The target is a bacterial toxin: MPPPKIYNWNADKNQLLLKERGISFERIVFEISLGNELDVVLHPNQEKYPGQMISMVEVDGYICAVPFVETDSEIFLKTIIPSRKATKTYRSKS

The starting nanobody, numbered sequentially along its chain: QVQLVESGGGLVQAGGSLRLSCAASGRTFNIIYMAWFRQAPGKEREFVAAVESDGGTVYADSVKGRFTISRDNAKNTVFLQMNSLKPEDTAVYYCAAMVLRTSGGRESLRLYWGQGTQVTVSS

Folding the sequences together gives this model.
């Protein structure tokens, strides 16, 4: 079993996401623990964002793209982007 | 920093009931969720039920109506009442807790796991 990781995020960013989009990072991590991380892909712009990954997480029937950076012991969540394109692509997997 | 200890597993005949308990100890400040997962041999770990600190509950479809999760916040303890048990409920049941810490403009969330308790349902 891999060692557990710690999830981190900027507190002000989390409050803004909750206010503007009704979704929080702790909700994202909860959904991941339920098995609702449907895919993890590389960020398409590796020149600007080297090593950045995107987690595709289902929340309330909708797919959120969650960019993150991972180190040995931590995952730092950058933001939460609800995506119509990803929702169409991944909906049947939930 | 948080230790979870499950109890209440065992062998039971189909149609029977069991009640699982899981107690959290250590630095138990700000446990935002407690949950049960299970893993049958040769299968991936699957979600069973969760309860928030405010009492909100979520259940997997396969156990809805048969299992009830509850939480005693004063004792940092979560329970799973399992009724109408079926052979397909046979698994190791794991307790989990999500702990949120806030410091210096960052929030950190960590998931803790217990060692598991075996539940075996015979036909």
């Amino acid at each position: 079993m891999p060692p557990p990781k710690i999830y981190n995020w900027n507190a002000d960013k989390n409050q803004l996401l909750l206010k503007e989009r009704g979704i929080s990072f702790e909700r994202i991590v909860f959904e991941i623990s339920l098995g609702n991380e449907l895919d993890v892909v590389l960020h398409p712009n590796q020149e600007k964002y080297p090593g950045q990954m995107i987690s595709m997480v289902e929340v309330d029937g909708y797919i959120c793209a969650v960019p993150f950076v991972e180190t040995d012991s931590e995952i730092f969540l950058k933001t939460i982007i609800p995506s119509r394109k990803a929702t169409k692509t991944y909906r049947s997997k939930s | 920093q948080v230790q979870l200890v499950e109890s209440g597993g065992g062998l039971v005949q189909a149609g029977g009931s069991l009640r699982l308990s899981c107690a959290a100890s250590g630095r138990t400040f700000n446990i935002i969720y407690m949950a049960w997962f299970r893993q049958a041999p040769g299968k991936e770990r699957e979600f069973v039920a969760a309860v928030e600190s405010d009492g909100g509950t979520v259940y997997a479809d396969s156990v809805k109506g048969r299992f009830t999760i509850s939480r005693d916040n004063a004792k940092n303890t979560v329970f799973l009442q399992m009724n109408s048990l079926k052979p397909e409920d046979t698994a190791v049941y794991y307790c989990a807790a999500m702990v949120l810490r806030t410091s210096g403009g960052r929030e950190s969330l960590r998931l803790y796991w217990g060692q598991g308790t075996q539940v075996t349902v015979s036909s």

The structures here are computer models, so every effect on binding is a prediction rather than a measurement.

## Mutant 1: Y33R and L109I

Introduce Y33R and L109I and what you get is a large decline in predicted binding. In the starting nanobody, Y33 in CDR1 rests against the target's F30. L109 in CDR3 touches target W9, E26 and V29 while its backbone hydrogen-bonds to Y7. The mutant has no reliable docked structure, so either the lost aromatic ring or the reshaped side chain at 109 could be responsible.

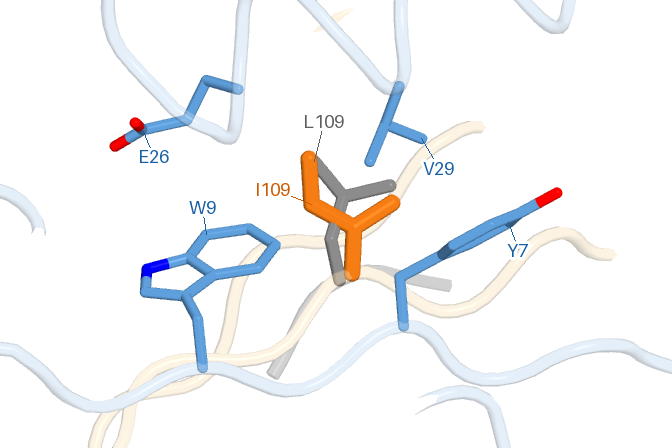
L109I beside target Y7, W9, E26 and V29, with the old side chain in gray, the new one in orange and the target's residues in blue. The close-ups each come from a single predicted structure, whose polar contacts are dashed; some don't hold up in repeat predictions, and the text doesn't count them.

## Mutant 2: L100Y and S108Y

Here L100Y and S108Y, both in CDR3, sharply lower predicted binding. The leucine lay against target W9, whereas the tyrosine only grazes E26. At 108, a hydrogen bond to target N8 gives way to packing against I6 and N8. Both larger side chains give up an existing interaction, and either loss could matter.

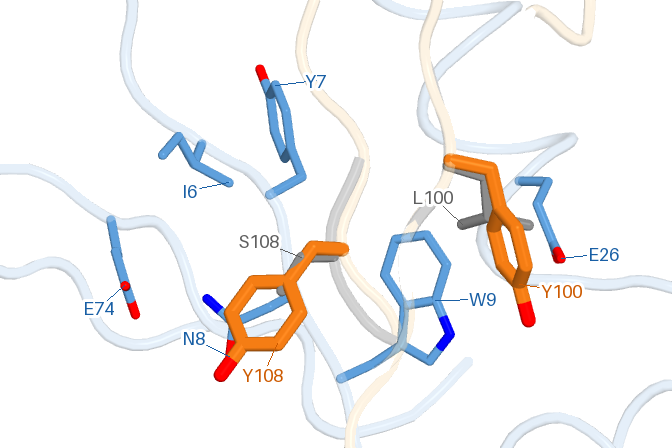
S108Y and L100Y with target I6, Y7, N8, W9, E26 and E74.

## Mutant 3: L100G

For L100G, predicted binding to the target is far lower. Glycine removes the side chain that met target W9, and the complex can no longer be modeled with confidence. This lone mutation shows that L100 matters, probably because it covers the tryptophan ring, though glycine may also loosen CDR3.

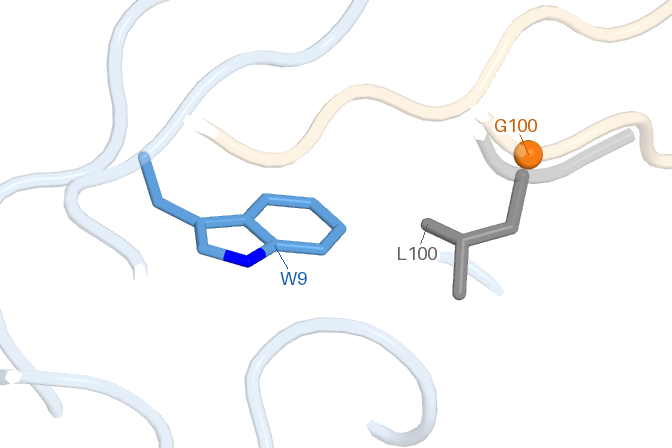
L100G next to target W9.

## Mutant 4: V58I and G105K

Against the running best, still the starting design, V58I with G105K is predicted to bind better. V58 in CDR2 had no consistent contact, but the slightly longer isoleucine reaches target F30. In CDR3, K105 keeps the glycine's backbone hydrogen bond to target A11 and adds a salt bridge to D12. The nanobody's R106 also settles against target N8.

Extra hydrophobic contact and a charge pair are both plausible sources of the gain. This mutant becomes the running best.

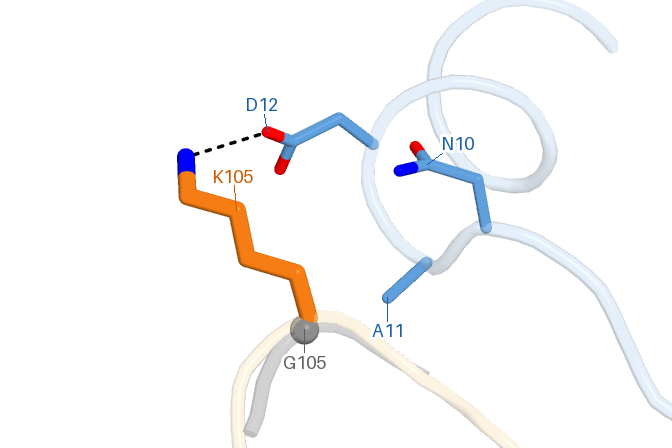
G105K with target N10, A11 and D12.

## Mutant 5: Y33N and L100H

Introduce Y33N and L100H and predicted binding falls steeply. In the running best, Y33 meets target F30, and L100 touches both W9 and E26. The replacements are more polar and probably poorer partners for the target's aromatic rings, but no dependable complex emerges to show which does the damage.

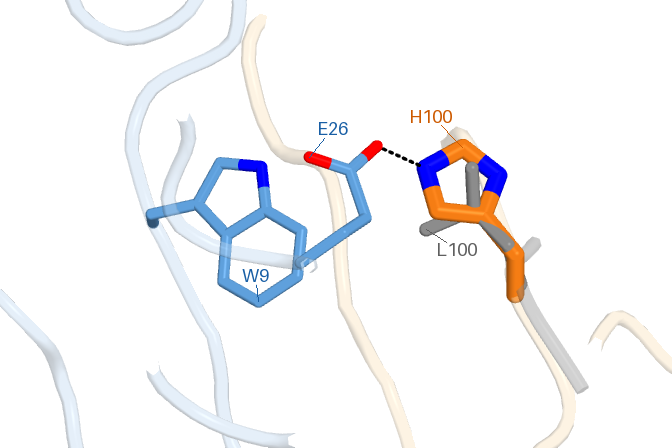
L100H with target W9 and E26.

## Mutant 6: L109N

Here L109N greatly lowers predicted binding. The leucine sat among target W9, E26 and V29, and with asparagine the nanobody's placement becomes uncertain. The two side chains are similar in size, so the likely problem is putting a polar amide against the greasy surfaces of W9 and V29.

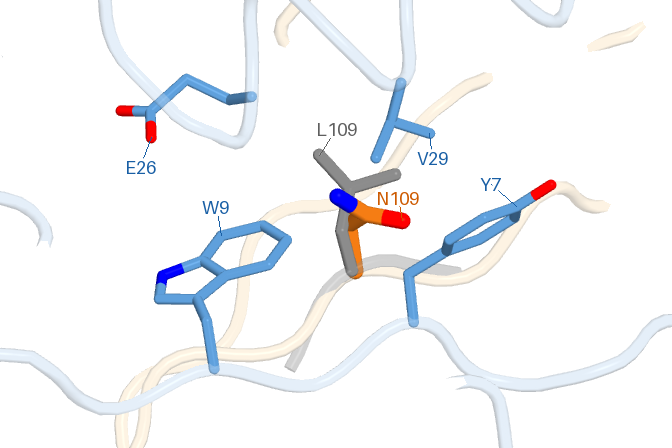
L109N with target Y7, W9, E26 and V29.

## Mutant 7: L100I and R106G

For L100I with R106G, predicted binding is much lower. L100 had contacted target W9 and E26, and R106 had leaned on N8, but the mutant yields no trustworthy arrangement. Isoleucine branches closer to the backbone than leucine, while glycine removes a side chain and adds flexibility. Either could unsettle CDR3.

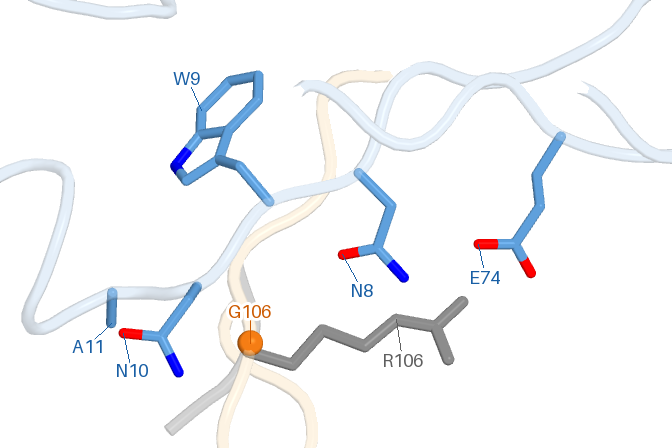
R106G with target N8, W9, N10, A11 and E74.

## Mutant 8: L100F and R106L

Compared with the running best, L100F with R106L comes out worse in predicted binding. Phenylalanine only skims target W9 and E26, where leucine fitted closely. L106 keeps the contact with target N8 and adds F76, and K105 now lies against D12.

Elsewhere, the nanobody's I32 loses target E26, and its A50 and M98 lose F30. The bulkier ring may shift the whole fit, although the lost arginine could also contribute.

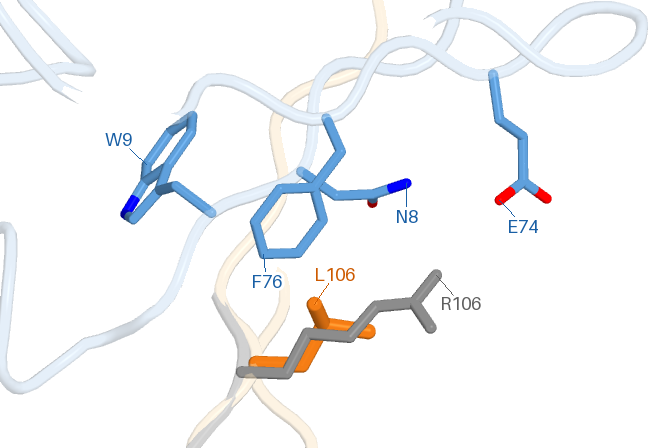
R106L with target N8, W9, E74 and F76.

## Mutant 9: L109V

Introduce L109V and what you get is no real shift in predicted binding. Valine keeps the backbone hydrogen bond to target Y7 and the packing with W9 and V29, but falls short of E26. The nanobody's Y33 gains a hydrogen bond to target S33. Its S108 swaps a hydrogen bond to N8 for simple contact, and R106 leaves N8.

Set beside L109N, this suggests that hydrophobic character matters more here than leucine's full reach. The running best keeps L109.

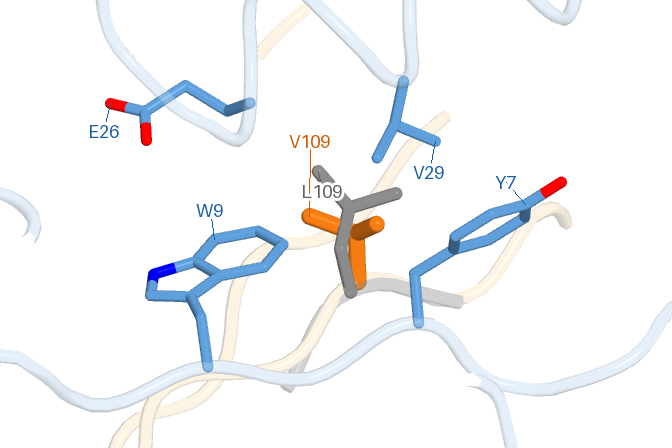
L109V with target Y7, W9, E26 and V29.

## Mutant 10: Y33R and S108T

Here Y33R and S108T lower predicted binding. Arginine still lies against target F30, as tyrosine did, and threonine preserves the hydrogen bond to N8, so the contacts don't explain the decline. Y33R also appeared in mutant 1, which casts suspicion on it without isolating it.

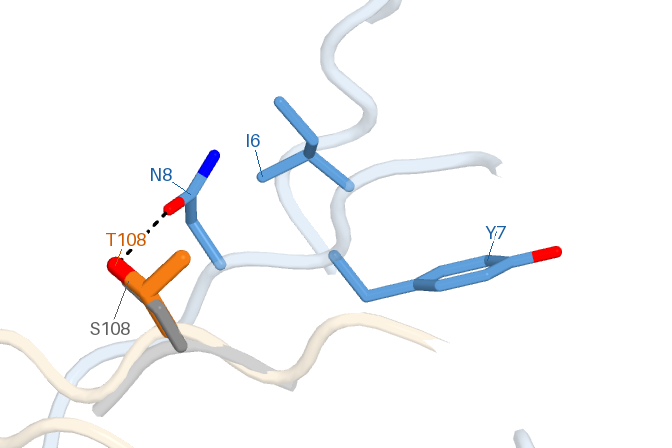
S108T with target I6, Y7 and N8.

## Mutant 11: S108N and L109W

For S108N with L109W, predicted binding is far lower. The original pair hydrogen-bonded to target N8 and Y7, with the leucine tucked against W9, E26 and V29. No convincing complex forms after the change. Tryptophan may be too bulky for that space, though asparagine's share is unknown.

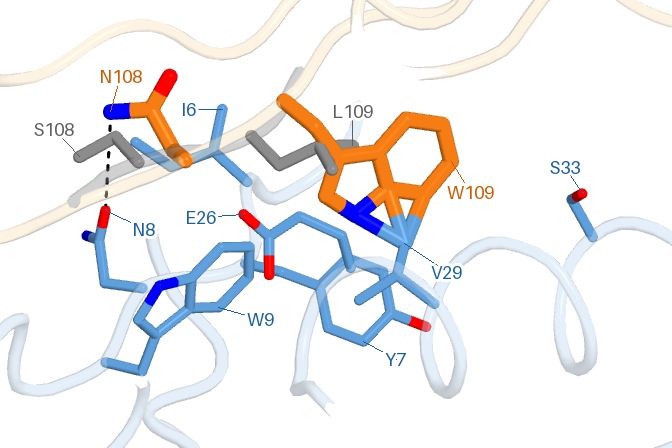
L109W and S108N with target I6, Y7, N8, W9, E26, V29 and S33.

## Mutant 12: I58L and L109V

Next to the running best, I58L with L109V is about equivalent in predicted binding. L58 reaches target F30 as isoleucine did, and V109 again holds Y7, W9 and V29 while losing E26. The contacts with target N8 rearrange as in mutant 9, and framework R45 loses target M1. Position 58 seems to accept either hydrophobic shape. Neither mutation is carried forward.

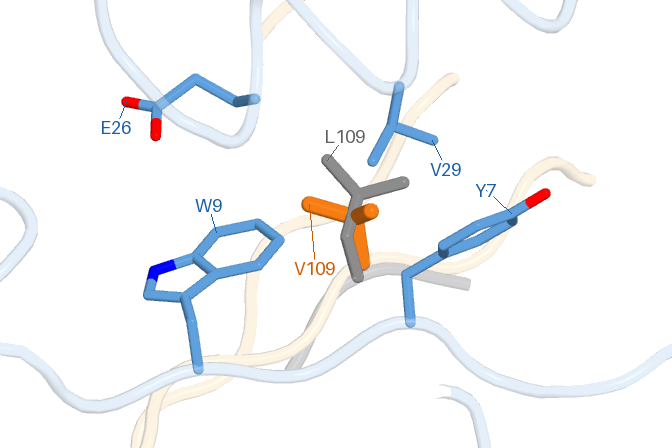
L109V with target Y7, W9, E26 and V29.

## Mutant 13: M98F

Introduce M98F and what you get is an improvement in predicted binding. This CDR3 methionine touched target V29 and F30, while phenylalanine covers F30 and S33, a turn further along the helix. A rigid aromatic ring plausibly makes a better partner for F30.

The gain comes even though the nanobody's I32 loses target E26, R106 loses N8, and S108 touches N8 without its hydrogen bond. M98F joins the running best.

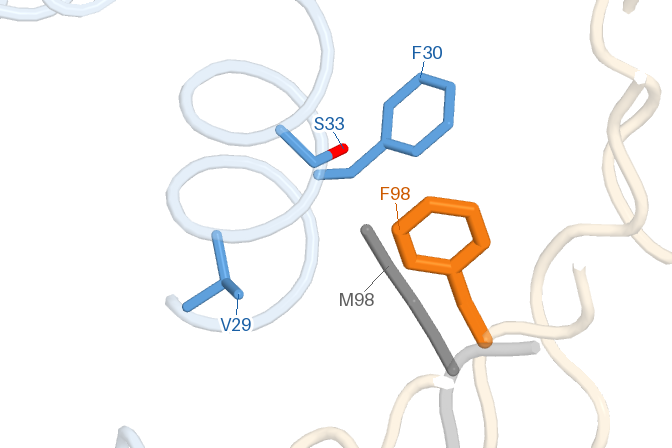
M98F with target V29, F30 and S33.

## Mutant 14: E107Q and L109M

Here E107Q and L109M raise predicted binding. E107 in CDR3 hydrogen-bonded to target W9 and N14 and touched W9 and A11, but its negative charge sat close to the target's E26. Glutamine keeps those interactions, including the backbone bond to W9, and presumably relieves the repulsion.

In the running best, L109 retained only target E26 and V29. Methionine restores the W9 contact and the backbone bond to Y7. The nanobody's F47 also gains target F30, L100 regains E26, and R106 moves from F76 to N8, which S108 no longer leans on. Both mutations are carried forward.

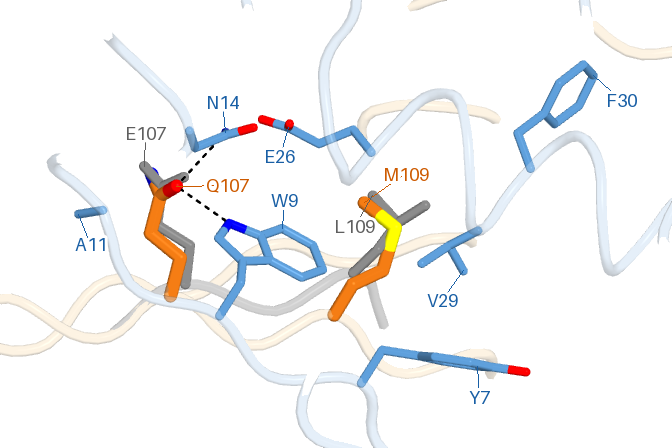
E107Q and L109M with target Y7, W9, A11, N14, E26, V29 and F30.

## Mutant 15: R110D and L111Q

For R110D with L111Q, both in CDR3, predicted binding is lower. R110 lay along target I6, and the short, acidic aspartate finds no lasting partner. L111 brushed target P4, V29 and S33, while glutamine brushes only S33.

A few contacts appear elsewhere, but the nanobody's F47 loses target F30, L100 loses E26, and S108 loses a hydrogen bond to N8. Reduced nonpolar contact is a possible cause, as is the charge reversal.

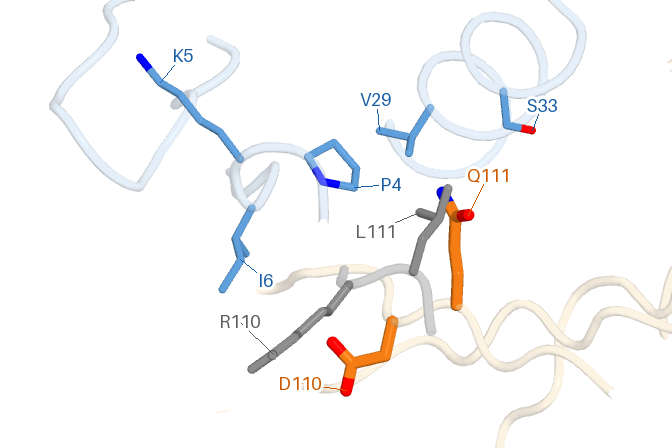
L111Q and R110D with target P4, K5, I6, V29 and S33.

## Mutant 16: Y33N and F98L

Set against the running best, Y33N with F98L is predicted to bind far worse. Both new residues still touch target F30, but L98 no longer reaches S33, and framework F47 loses F30. Two aromatic rings have given way to smaller side chains, which probably leaves F30 less well enclosed.

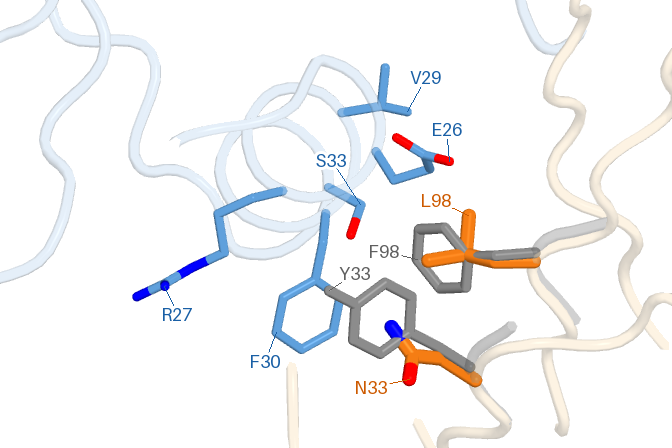
F98L and Y33N with target E26, R27, V29, F30 and S33.

## Mutant 17: K105G and M109L

Introduce K105G and M109L, both reversions, and predicted binding stays about level. Glycine keeps the backbone bond to target A11, and the lysine had already lost its D12 salt bridge in the running best. Leucine gives up target Y7 and W9, keeps E26 and V29, and adds F30. The nanobody's F47 loses target F30, L100 loses W9, and R106 shifts from N8 to F76.

Unless the reversions offset each other, this points to V58I and E107Q as the main contributors in mutants 4 and 14. The running best is unchanged.

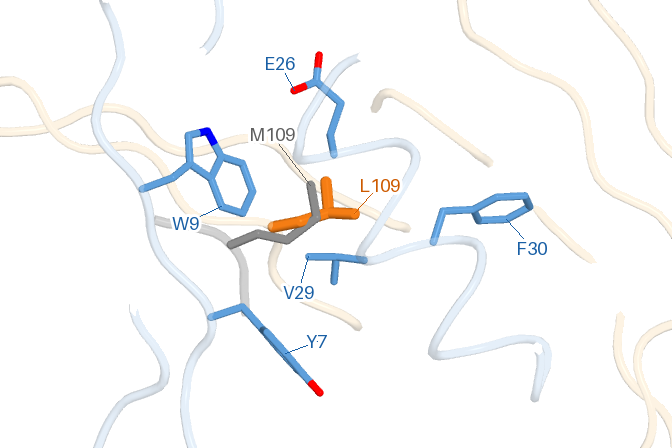
M109L with target Y7, W9, E26, V29 and F30.

## What this target wants

The overall best is mutant 14, which carries V58I, M98F, G105K, E107Q and L109M. Its complex is modeled with confidence, and it is predicted to bind far better than the starting nanobody.

Its sequence: QVQLVESGGGLVQAGGSLRLSCAASGRTFNIIYMAWFRQAPGKEREFVAAVESDGGTIYADSVKGRFTISRDNAKNTVFLQMNSLKPEDTAVYYCAAFVLRTSGKRQSMRLYWGQGTQVTVSS

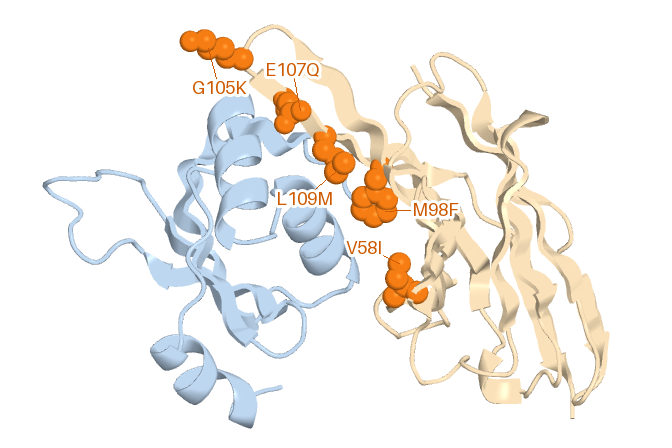
The whole final complex, with the target in pale blue, the nanobody in pale orange and the side chains that differ from the start as orange spheres.

The predictions favor a hydrophobic cradle around the target's helical F30, built from the nanobody's Y33, F47, A50, I58 and F98. Aromatic rings are preferred at 33 and 98, although Y33 was only ever replaced alongside another mutation. Isoleucine or leucine serves at 58.

They also favor running CDR3 along the target's strand and the start of the following helix, with backbone hydrogen bonds from nanobody positions 109, 107 and 105 to target Y7, W9 and A11. Around target W9, the modeled preference is leucine at 100 and a moderately sized hydrophobic residue at 109: methionine, leucine or valine. Neutral glutamine appears to suit 107, keeping its hydrogen bonds without placing a negative charge near target E26.

Position 105 seems to tolerate glycine or lysine. In the final model, the nanobody's S108 and R106 hydrogen-bond to target N8, R106 forms a salt bridge with E74, and R110 covers I6.

The predictions argue most directly against glycine at 100 and asparagine at 109. On the weaker evidence of paired mutations, they also discourage other replacements at 100, tryptophan at 109, losing the rings around target F30, and replacing R106, S108 or the R110 and L111 pair.